Q: The target is 50S ribosomal protein L14e: MLEPGRVVLKIAGREAGKYAVIVDTVKDNFVLITGPKSITGVKRRKCNIDHIEPTEHKFDVKQDVDDSSLENIWKSSGLIEKLEIKVPIKREFKKKEPVEKKKK

The starting antibody Fv is: VH: QITLKESGPTLVKPTQTLTLTCSFSGFSTKELGIHVGWIRQPPGKALEWLALIYNKGGDDHTTSLKTRLTISKDTSKNQVVLTMTNMDPVDTATYYCARYRFNISSSTLIIDIWGQGTTVTVSS VL: ELVLTQPPSVSAAPGQKVTISCSGSSSNFDNFYISWYQQLPGTAPKLLIYDNNKRASGIPDRFSGSKSGTSATLGITGLQTGDEADYYCGTWDVSDDVYVFGGGTELTVL

This is the structural model for those sequences.
């Protein structure tokens, strides 16, 4: 059940306890996942299948779907609330953008 | 039974602000994956999508009218409000409130229930 | 941005079959799930078909939907005079966060 669109729970590493979506299969027990970061805090990256647990939820998406489309699917789905996902604060990240700090 | 009913002025003058209220029953915008939005239809013309407000808050608008549209909700009253600024005669249309349902198997929004619509005329 | 194109009108006699097309402007049209709406004269639209080929509750099986390539199709068999209406295809475009309707097709039953 580790297929594109599957919502998974990270069970190991610094991102343990965060949700992500499988967007591609990779060889040798790896999958490509993304939260995306703007929703779940998980960056698009390769992930060992032993570090994730599939959920009952699956989005219908094409392989290698982009983060923008997944963000839109998440916010329309109602799953952010059902899964009690703590959405990162976008405004803080933008206010700390290097361009502002380098001007000083 | 699920119903949505539009209310507001039927006649506005050019440059005025239109405020339409959608009152609905038989569901709540607290229900996961259930949203409410607005579509309009000028006389004899095609449907034109306007805006949608999500069950968790947040909204999206048609790009061409984004600066003129505001959508908000009052979950306790089962109401969604559309505000459209700077009305012009070309905005004369029937305005529909509708329920949007997220379908997980297709990961898309479906407009499953429509209100009866309210006709708004913009004239001097 | 996705554009859905429908023929402006179609006609057929009672009892016959008619099809209404909905063509997408995007090479990714295969990713979209198409809904169809019926608008009888003087009334609000109602959902007929969702997810390309699934009938909404209470819709008779003489209404059908399909999608292939860059086109979706609404089929109506056993055509009745009460089927005279405008028909719209529509979909949620997740890439742009907008709902898109086709231009509508006027069905005349002669």
């Amino acid at each position: 059940m580790l297929e594109p669109g599957r919502v998974v729970l990270k069970i190991a590493g610094r991102e343990a306890g965060k949700y992500a979506v499988i967007v591609d299969t990779v060889k040798d027990n790896f999958v490509l996942i993304t939260g995306p970061k703007s929703i779940t805090g998980v960056k698009r990256r390769k992930c060992n299948i032993d570090h994730i647990e599939p959920t009952e939820h699956k989005f219908d998406v094409k392989q290698d779907v982009d983060d923008s489309s997944l963000e839109n699917i998440w916010k329309s789905s109602g799953l952010i609330e059902k899964l009690e996902i703590k959405v990162p604060i976008k405004r803080e990240f933008k206010k700390k953008e290097p361009v502002e700090k380098k001007k000083k | 039974q699920i119903t949505l009913k539009e209310s507001g002025p039927t006649l506005v003058k050019p440059t005025q602000t239109l405020t339409l209220t959608c009152s609905f029953s038989g569901f709540s915008t607290k229900e996961l994956g259930i949203h409410v939005g607005w579509i309009r239809q000028p006389p004899g013309k095609a449907l034109e999508w306007l805006a949608l407000i999500y069950n968790k808050g947040g909204d999206d608008h048609t790009t061409s009218l984004k600066t003129r549209l505001t959508i908000s909700k009052d979950t306790s009253k089962n109401q969604v409000v559309l505000t459209m600024t700077n009305m012009d005669p070309v905005d004369t249309a029937t305005y529909y409130c509708a329920r949007y349902r997220f379908n997980i198997s297709s990961s898309t929004l479906i407009i499953d229930i429509w209100g009866q619509g309210t006709t708004v005329t913009v004239s001097s | 941005e996705l554009v859905l194109t429908q023929p402006p009108s179609v006609s057929a006699a009672p009892g016959q079959k008619v099809t209404i097309s909905c063509s997408g402007s995007s090479s990714n049209f295969d990713n979209f799930y198409i809904s169809w709406y019926q608008q009888l004269p003087g009334t609000a639209p109602k959902l007929l078909i969702y997810d390309n080929n699934k009938r909404a509750s209470g819709i008779p099986d003489r209404f059908s939907g399909s999608k292939s390539g860059t086109s979706a199709t609404l089929g109506i068999t056993g055509l009745q005079t009460g089927d005279e209406a405008d028909y719209y295809c529509g979909t949620w475009d997740v890439s742009d966060d907008v709902y898109v309707f086709g231009g509508g097709t006027e069905l005349t039953v002669l």

A: Every structure and binding outcome here comes from computation rather than experiment.

Q: Numbering sequentially along each chain, the first mutant combines light-chain N31S and D96L. What happens?

A: The starting design has no reliable placement on the target, so the old residues' contacts are unknown. The calculation strongly favors the mutant, which becomes the incumbent. Light-chain S31 rests against target K62, while L96 makes no consistent contact. The substitutions arrive together, so neither can be given the credit.

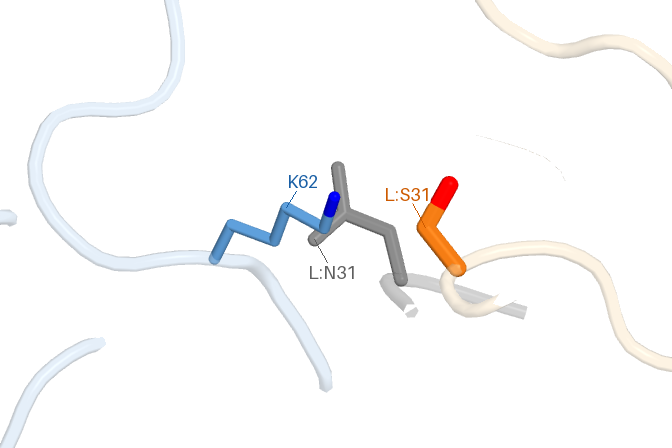
Light-chain N31S is shown near target K62, with the old side chain gray, the new one orange and target residues blue. Dashes in these pictures mark polar contacts in a single prediction; only those that persist from model to model count as bonds in the text.

Q: What about heavy-chain F102S with light-chain D97N?

A: Heavy-chain F102, in CDR-H3, lies against target F59, I73, S76 and S77. Light-chain D97, in CDR-L3, touches target N72 and forms a salt bridge with K75. The modelled interaction gets much weaker, and the incumbent stays. No dependable pose remains, which could reflect the lost aromatic ring, the lost charge or both.

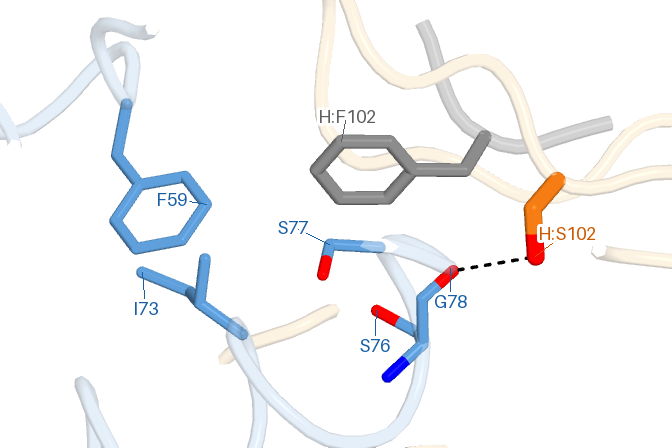
Heavy-chain F102S is shown with target F59, I73, S76, S77 and G78.

Q: How does heavy-chain G33L fare?

A: This CDR-H1 glycine grazes target S76, S77 and G78, where a helix ends. Leucine is strongly disfavored by the calculation and leaves the placement uncertain. The backbone probably passes too close to the target to accommodate a bulky side chain.

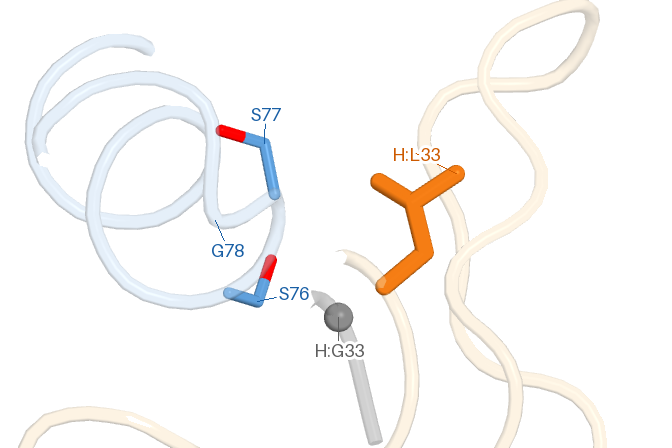
Heavy-chain G33L is shown beside target S76, S77 and G78.

Q: And heavy-chain K56W together with F102L?

A: K56, in CDR-H2, lies against target K75 and E81, while F102 covers the patch around target F59 and I73. The modelled interaction becomes far weaker, with no clear pose. Tryptophan may fit poorly among charged residues, or leucine may fill the patch less well than a ring, but the effects cannot be separated.

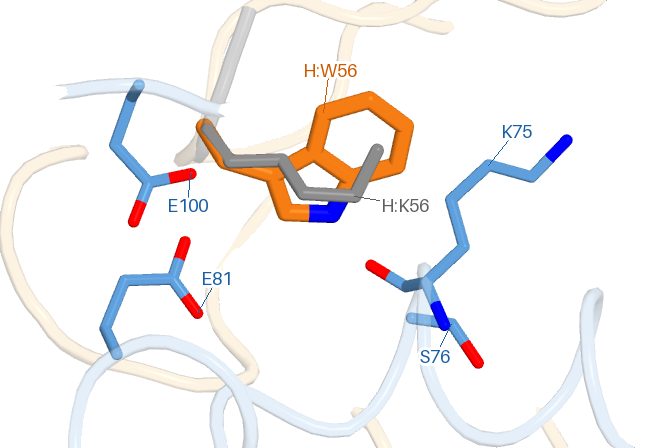
Heavy-chain K56W is overlaid on the incumbent's pose, with target K75, S76, E81 and E100.

Q: What comes of heavy-chain L32R plus Y54Q?

A: L32, in CDR-H1, meets target G78, E81 and K82, and Y54, in CDR-H2, leans on target K75 and S76. The calculation heavily disfavors the pair and cannot place the mutant reliably. Arginine might be repelled by target K82, and glutamine lacks tyrosine's broad packing face. Either could be responsible.

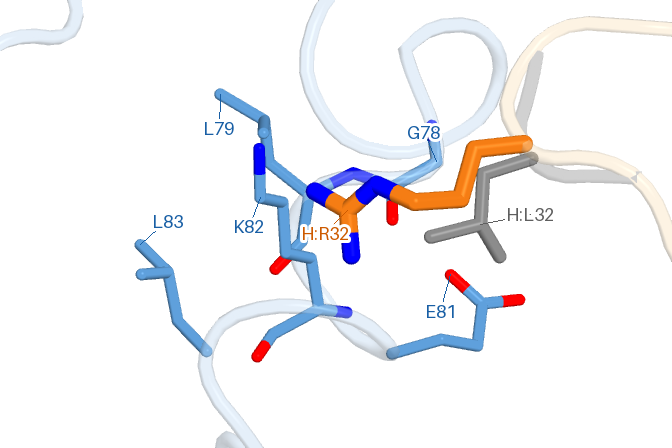
Heavy-chain L32R is overlaid on the incumbent's pose, with target G78, L79, E81, K82 and L83.

Q: What does light-chain F32Y do?

A: This CDR-L1 phenylalanine has no consistent contact with the target. The modelled interaction is essentially unchanged, so the incumbent keeps phenylalanine. Tyrosine makes no lasting contact either, which probably explains why the added hydroxyl matters so little.

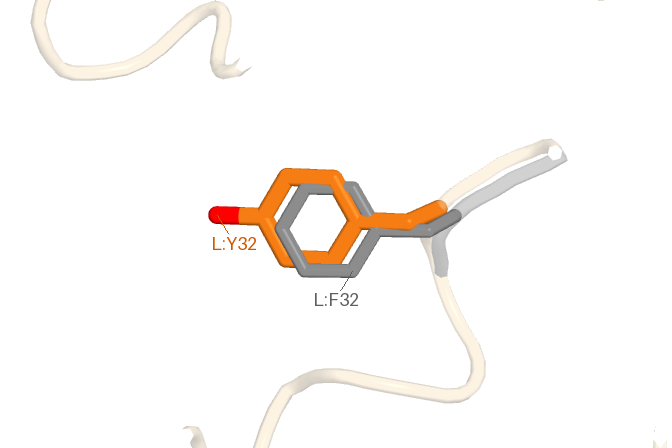
Light-chain F32Y is shown with no target residue close enough to draw.

Q: How about heavy-chain G33V?

A: The glycine skims target S76, S77 and G78. Valine is strongly disfavored by the calculation, and no trustworthy pose emerges. It is smaller than leucine but branches right beside the backbone, and the two results together suggest very little room here.

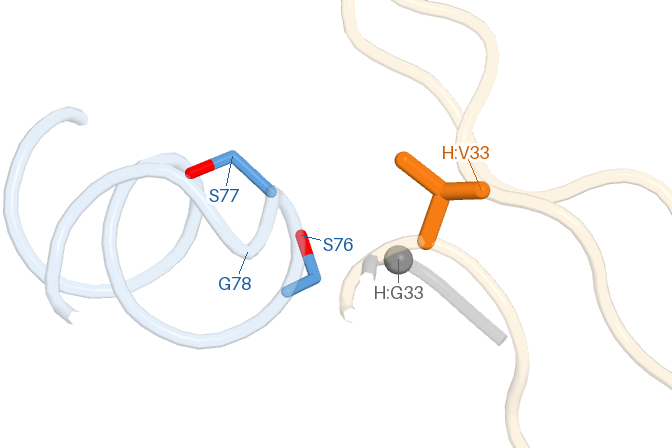
Heavy-chain G33V is overlaid on the incumbent's pose, with target S76, S77 and G78.

Q: What happens with heavy-chain L32S?

A: The leucine sits against target G78, E81 and K82. With serine, the modelled interaction gets much weaker and the placement becomes unreliable. Glutamate and lysine have nonpolar stems beneath their charged tips, and leucine plausibly covers these in a way that a short, polar serine cannot.

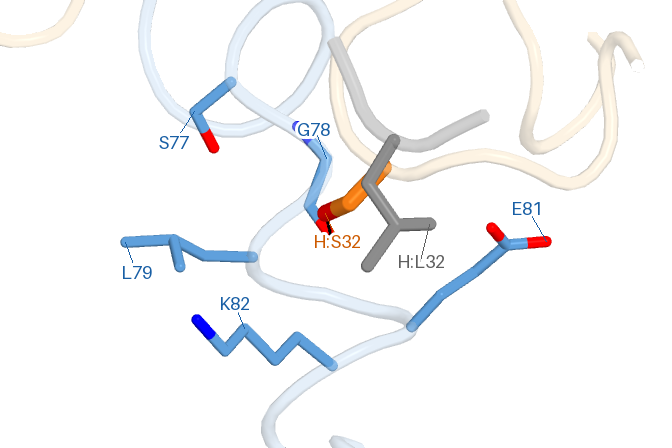
Heavy-chain L32S is shown with target S77, G78, L79, E81 and K82.

Q: And heavy-chain F102T?

A: The ring spans target F59, on a strand, and I73, S76 and S77, on a helix. The calculation disfavors threonine by a wide margin and finds no convincing pose. A small, branched side chain probably cannot bridge those two surfaces.

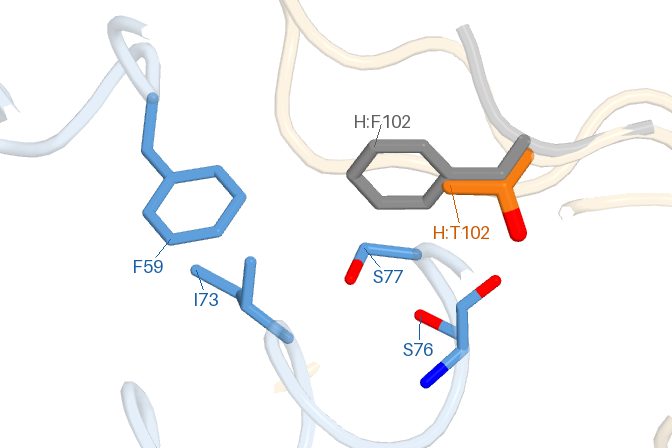
Heavy-chain F102T is overlaid on the incumbent's pose, with target F59, I73, S76 and S77.

Q: What does heavy-chain F102S do by itself?

A: It removes the same ring from target F59, I73, S76 and S77. The modelled interaction is far weaker, again without a settled pose. This substitution is therefore enough to cause a large loss without light-chain D97N, likely by giving up hydrophobic packing.

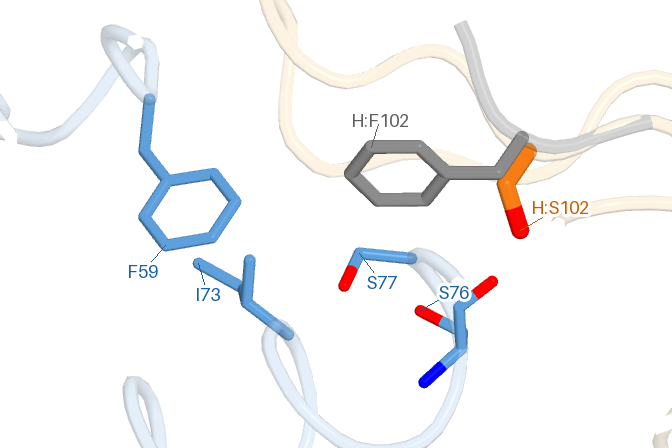
Heavy-chain F102S is overlaid on the incumbent's pose, with target F59, I73, S76 and S77.

Q: How does heavy-chain S105P turn out?

A: This CDR-H3 serine only brushes target D60. Proline is strongly disfavored by the calculation, leaving no reliable placement. So light a contact hardly explains the result. Proline restricts the backbone and removes an amide hydrogen, so it may distort the loop that carries heavy-chain F102.

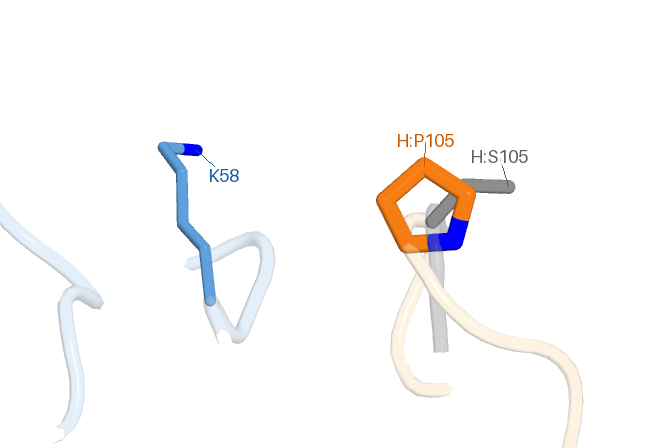
Heavy-chain S105P is overlaid on the incumbent's pose, with target K58.

Q: What about heavy-chain F102T combined with light-chain D30W?

A: Heavy-chain F102 occupies the patch around target F59 and I73, and light-chain D30, in CDR-L1, forms a salt bridge with target K62. The modelled interaction gets much weaker, and the pose is uncertain. Tryptophan cannot keep that salt bridge, but F102T alone already causes a large loss, so the effect of D30W is unknown.

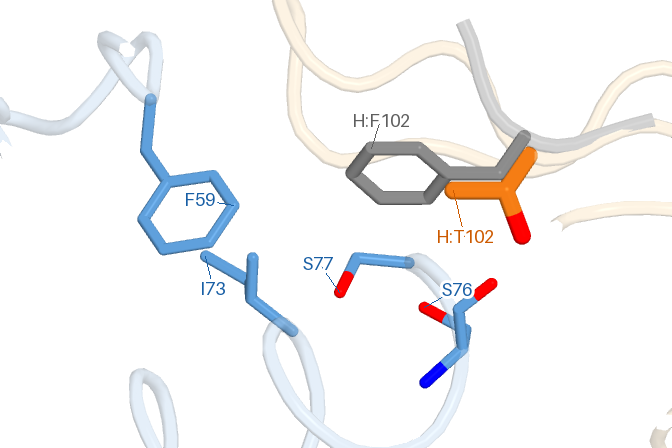
Heavy-chain F102T is overlaid on the incumbent's pose beside target F59, I73, S76 and S77.

Q: What follows from heavy-chain I104F?

A: This CDR-H3 isoleucine lies along target H57, K58 and F59. The modelled interaction gets stronger, and the mutant becomes the incumbent. Phenylalanine keeps target F59 and trades H57 and K58 for S77 and L79, so the larger ring seems to link strand and helix better.

Nearby, heavy-chain G33 gains a backbone-to-backbone hydrogen bond with target S77, and heavy-chain L32 exchanges target E81 for L79. Light-chain S31 and Y33 lose their packing against target K62 and D60, respectively.

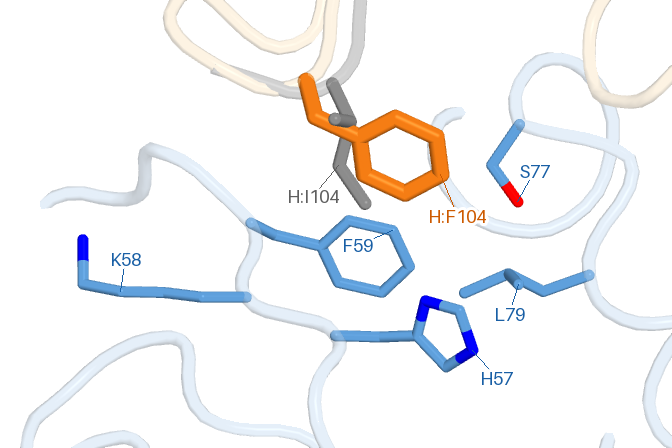
Heavy-chain I104F is shown with target H57, K58, F59, S77 and L79.

Q: How does light-chain D97K compare with that incumbent?

A: The aspartate touches target N72 and pairs with the charge of K75. The calculation has no real preference, so the substitution is not kept. Lysine retains the N72 contact but loses the salt bridge, suggesting that this charge pair adds little overall.

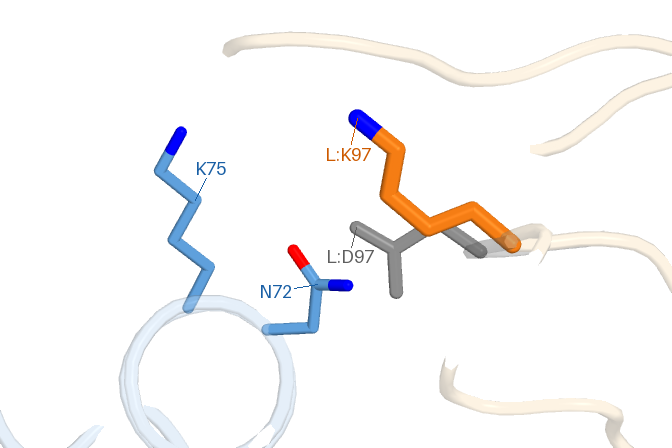
Light-chain D97K is shown with target N72 and K75.

Q: And light-chain D97G?

A: This removes the side chain that meets target N72 and K75. The mutant is strongly favored by the calculation and becomes the incumbent. Glycine only grazes N72, but light-chain W92 now settles against target N72, I73 and S76. Packing is lost between light-chain V94 and target N72, and between heavy-chain L32 and target L79.

Glycine may give CDR-L3 the room or flexibility to bring its tryptophan onto the helix, which neither aspartate nor lysine appears to allow.

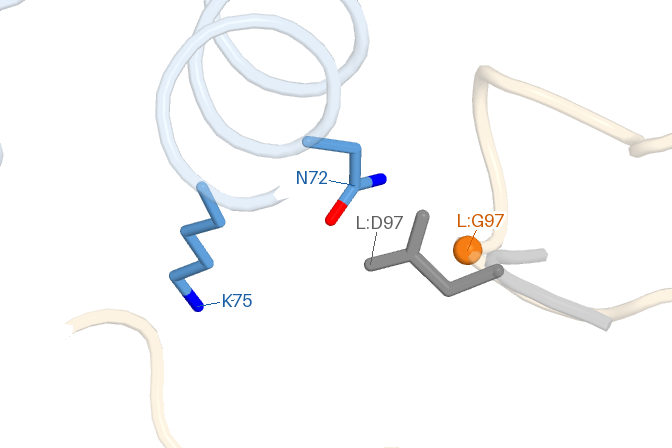
Light-chain D97G is shown with target N72 and K75.

Q: What does heavy-chain G57D do?

A: This CDR-H2 glycine lightly touches target K75. The modelled interaction stays about the same, and the incumbent is retained. Aspartate makes only glancing contact with target K75 and V87, with no salt bridge, so the position is probably peripheral.

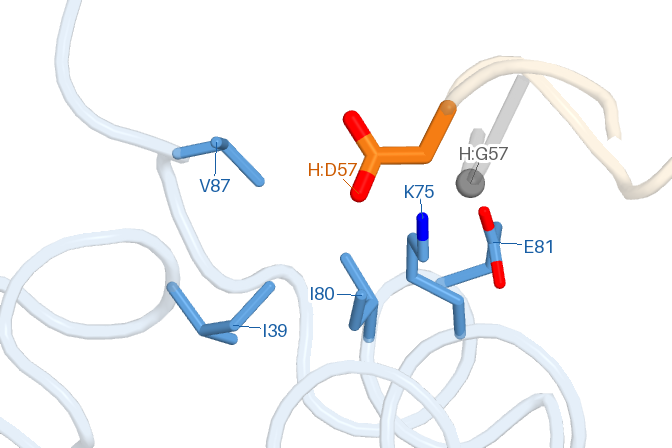
Heavy-chain G57D is shown with target I39, K75, I80, E81 and V87.

Q: Which design is best overall?

A: It carries heavy-chain I104F and light-chain N31S, D96L and D97G: VH: QITLKESGPTLVKPTQTLTLTCSFSGFSTKELGIHVGWIRQPPGKALEWLALIYNKGGDDHTTSLKTRLTISKDTSKNQVVLTMTNMDPVDTATYYCARYRFNFSSSTLIIDIWGQGTTVTVSS VL: ELVLTQPPSVSAAPGQKVTISCSGSSSNFDSFYISWYQQLPGTAPKLLIYDNNKRASGIPDRFSGSKSGTSATLGITGLQTGDEADYYCGTWDVSLGVYVFGGGTELTVL

The calculation favors it far above the starting design and predicts its interface with confidence.

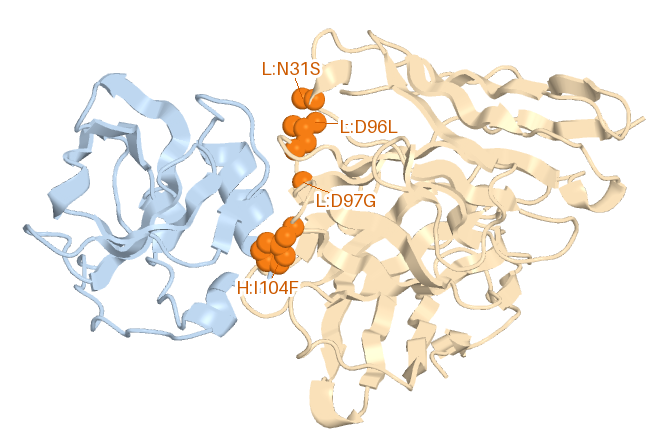
The whole final complex is shown with the target pale blue, the binder pale orange and side chains that differ from the start as orange spheres.

Q: What does this target want from a binder?

A: The predictions favor aromatic side chains over target F59 and the helical surface from N72 to S77. Heavy-chain F102 and F104 bridge the two, while light-chain W92 and heavy-chain Y54 lie along the helix. They also favor leucine at heavy-chain 32, against target G78 and K82, and glycine in two places: heavy-chain 33, whose backbone bonds to target S77, and light-chain 97.

Polar contacts surround this core, though none is tested alone. Heavy-chain H35 and S107 hydrogen-bond to the backbone of target S76 and D60, respectively. Light-chain D30 pairs with target K62, light-chain Y33 bonds to target D60, and the backbone of light-chain V94 bonds to target N72.

The predictions argue against small polar residues at heavy-chain 102, serine at heavy-chain 32, bulk at heavy-chain 33 and proline at heavy-chain 105. They give no reason to preserve the salt bridge to target K75 at the expense of closer aromatic packing.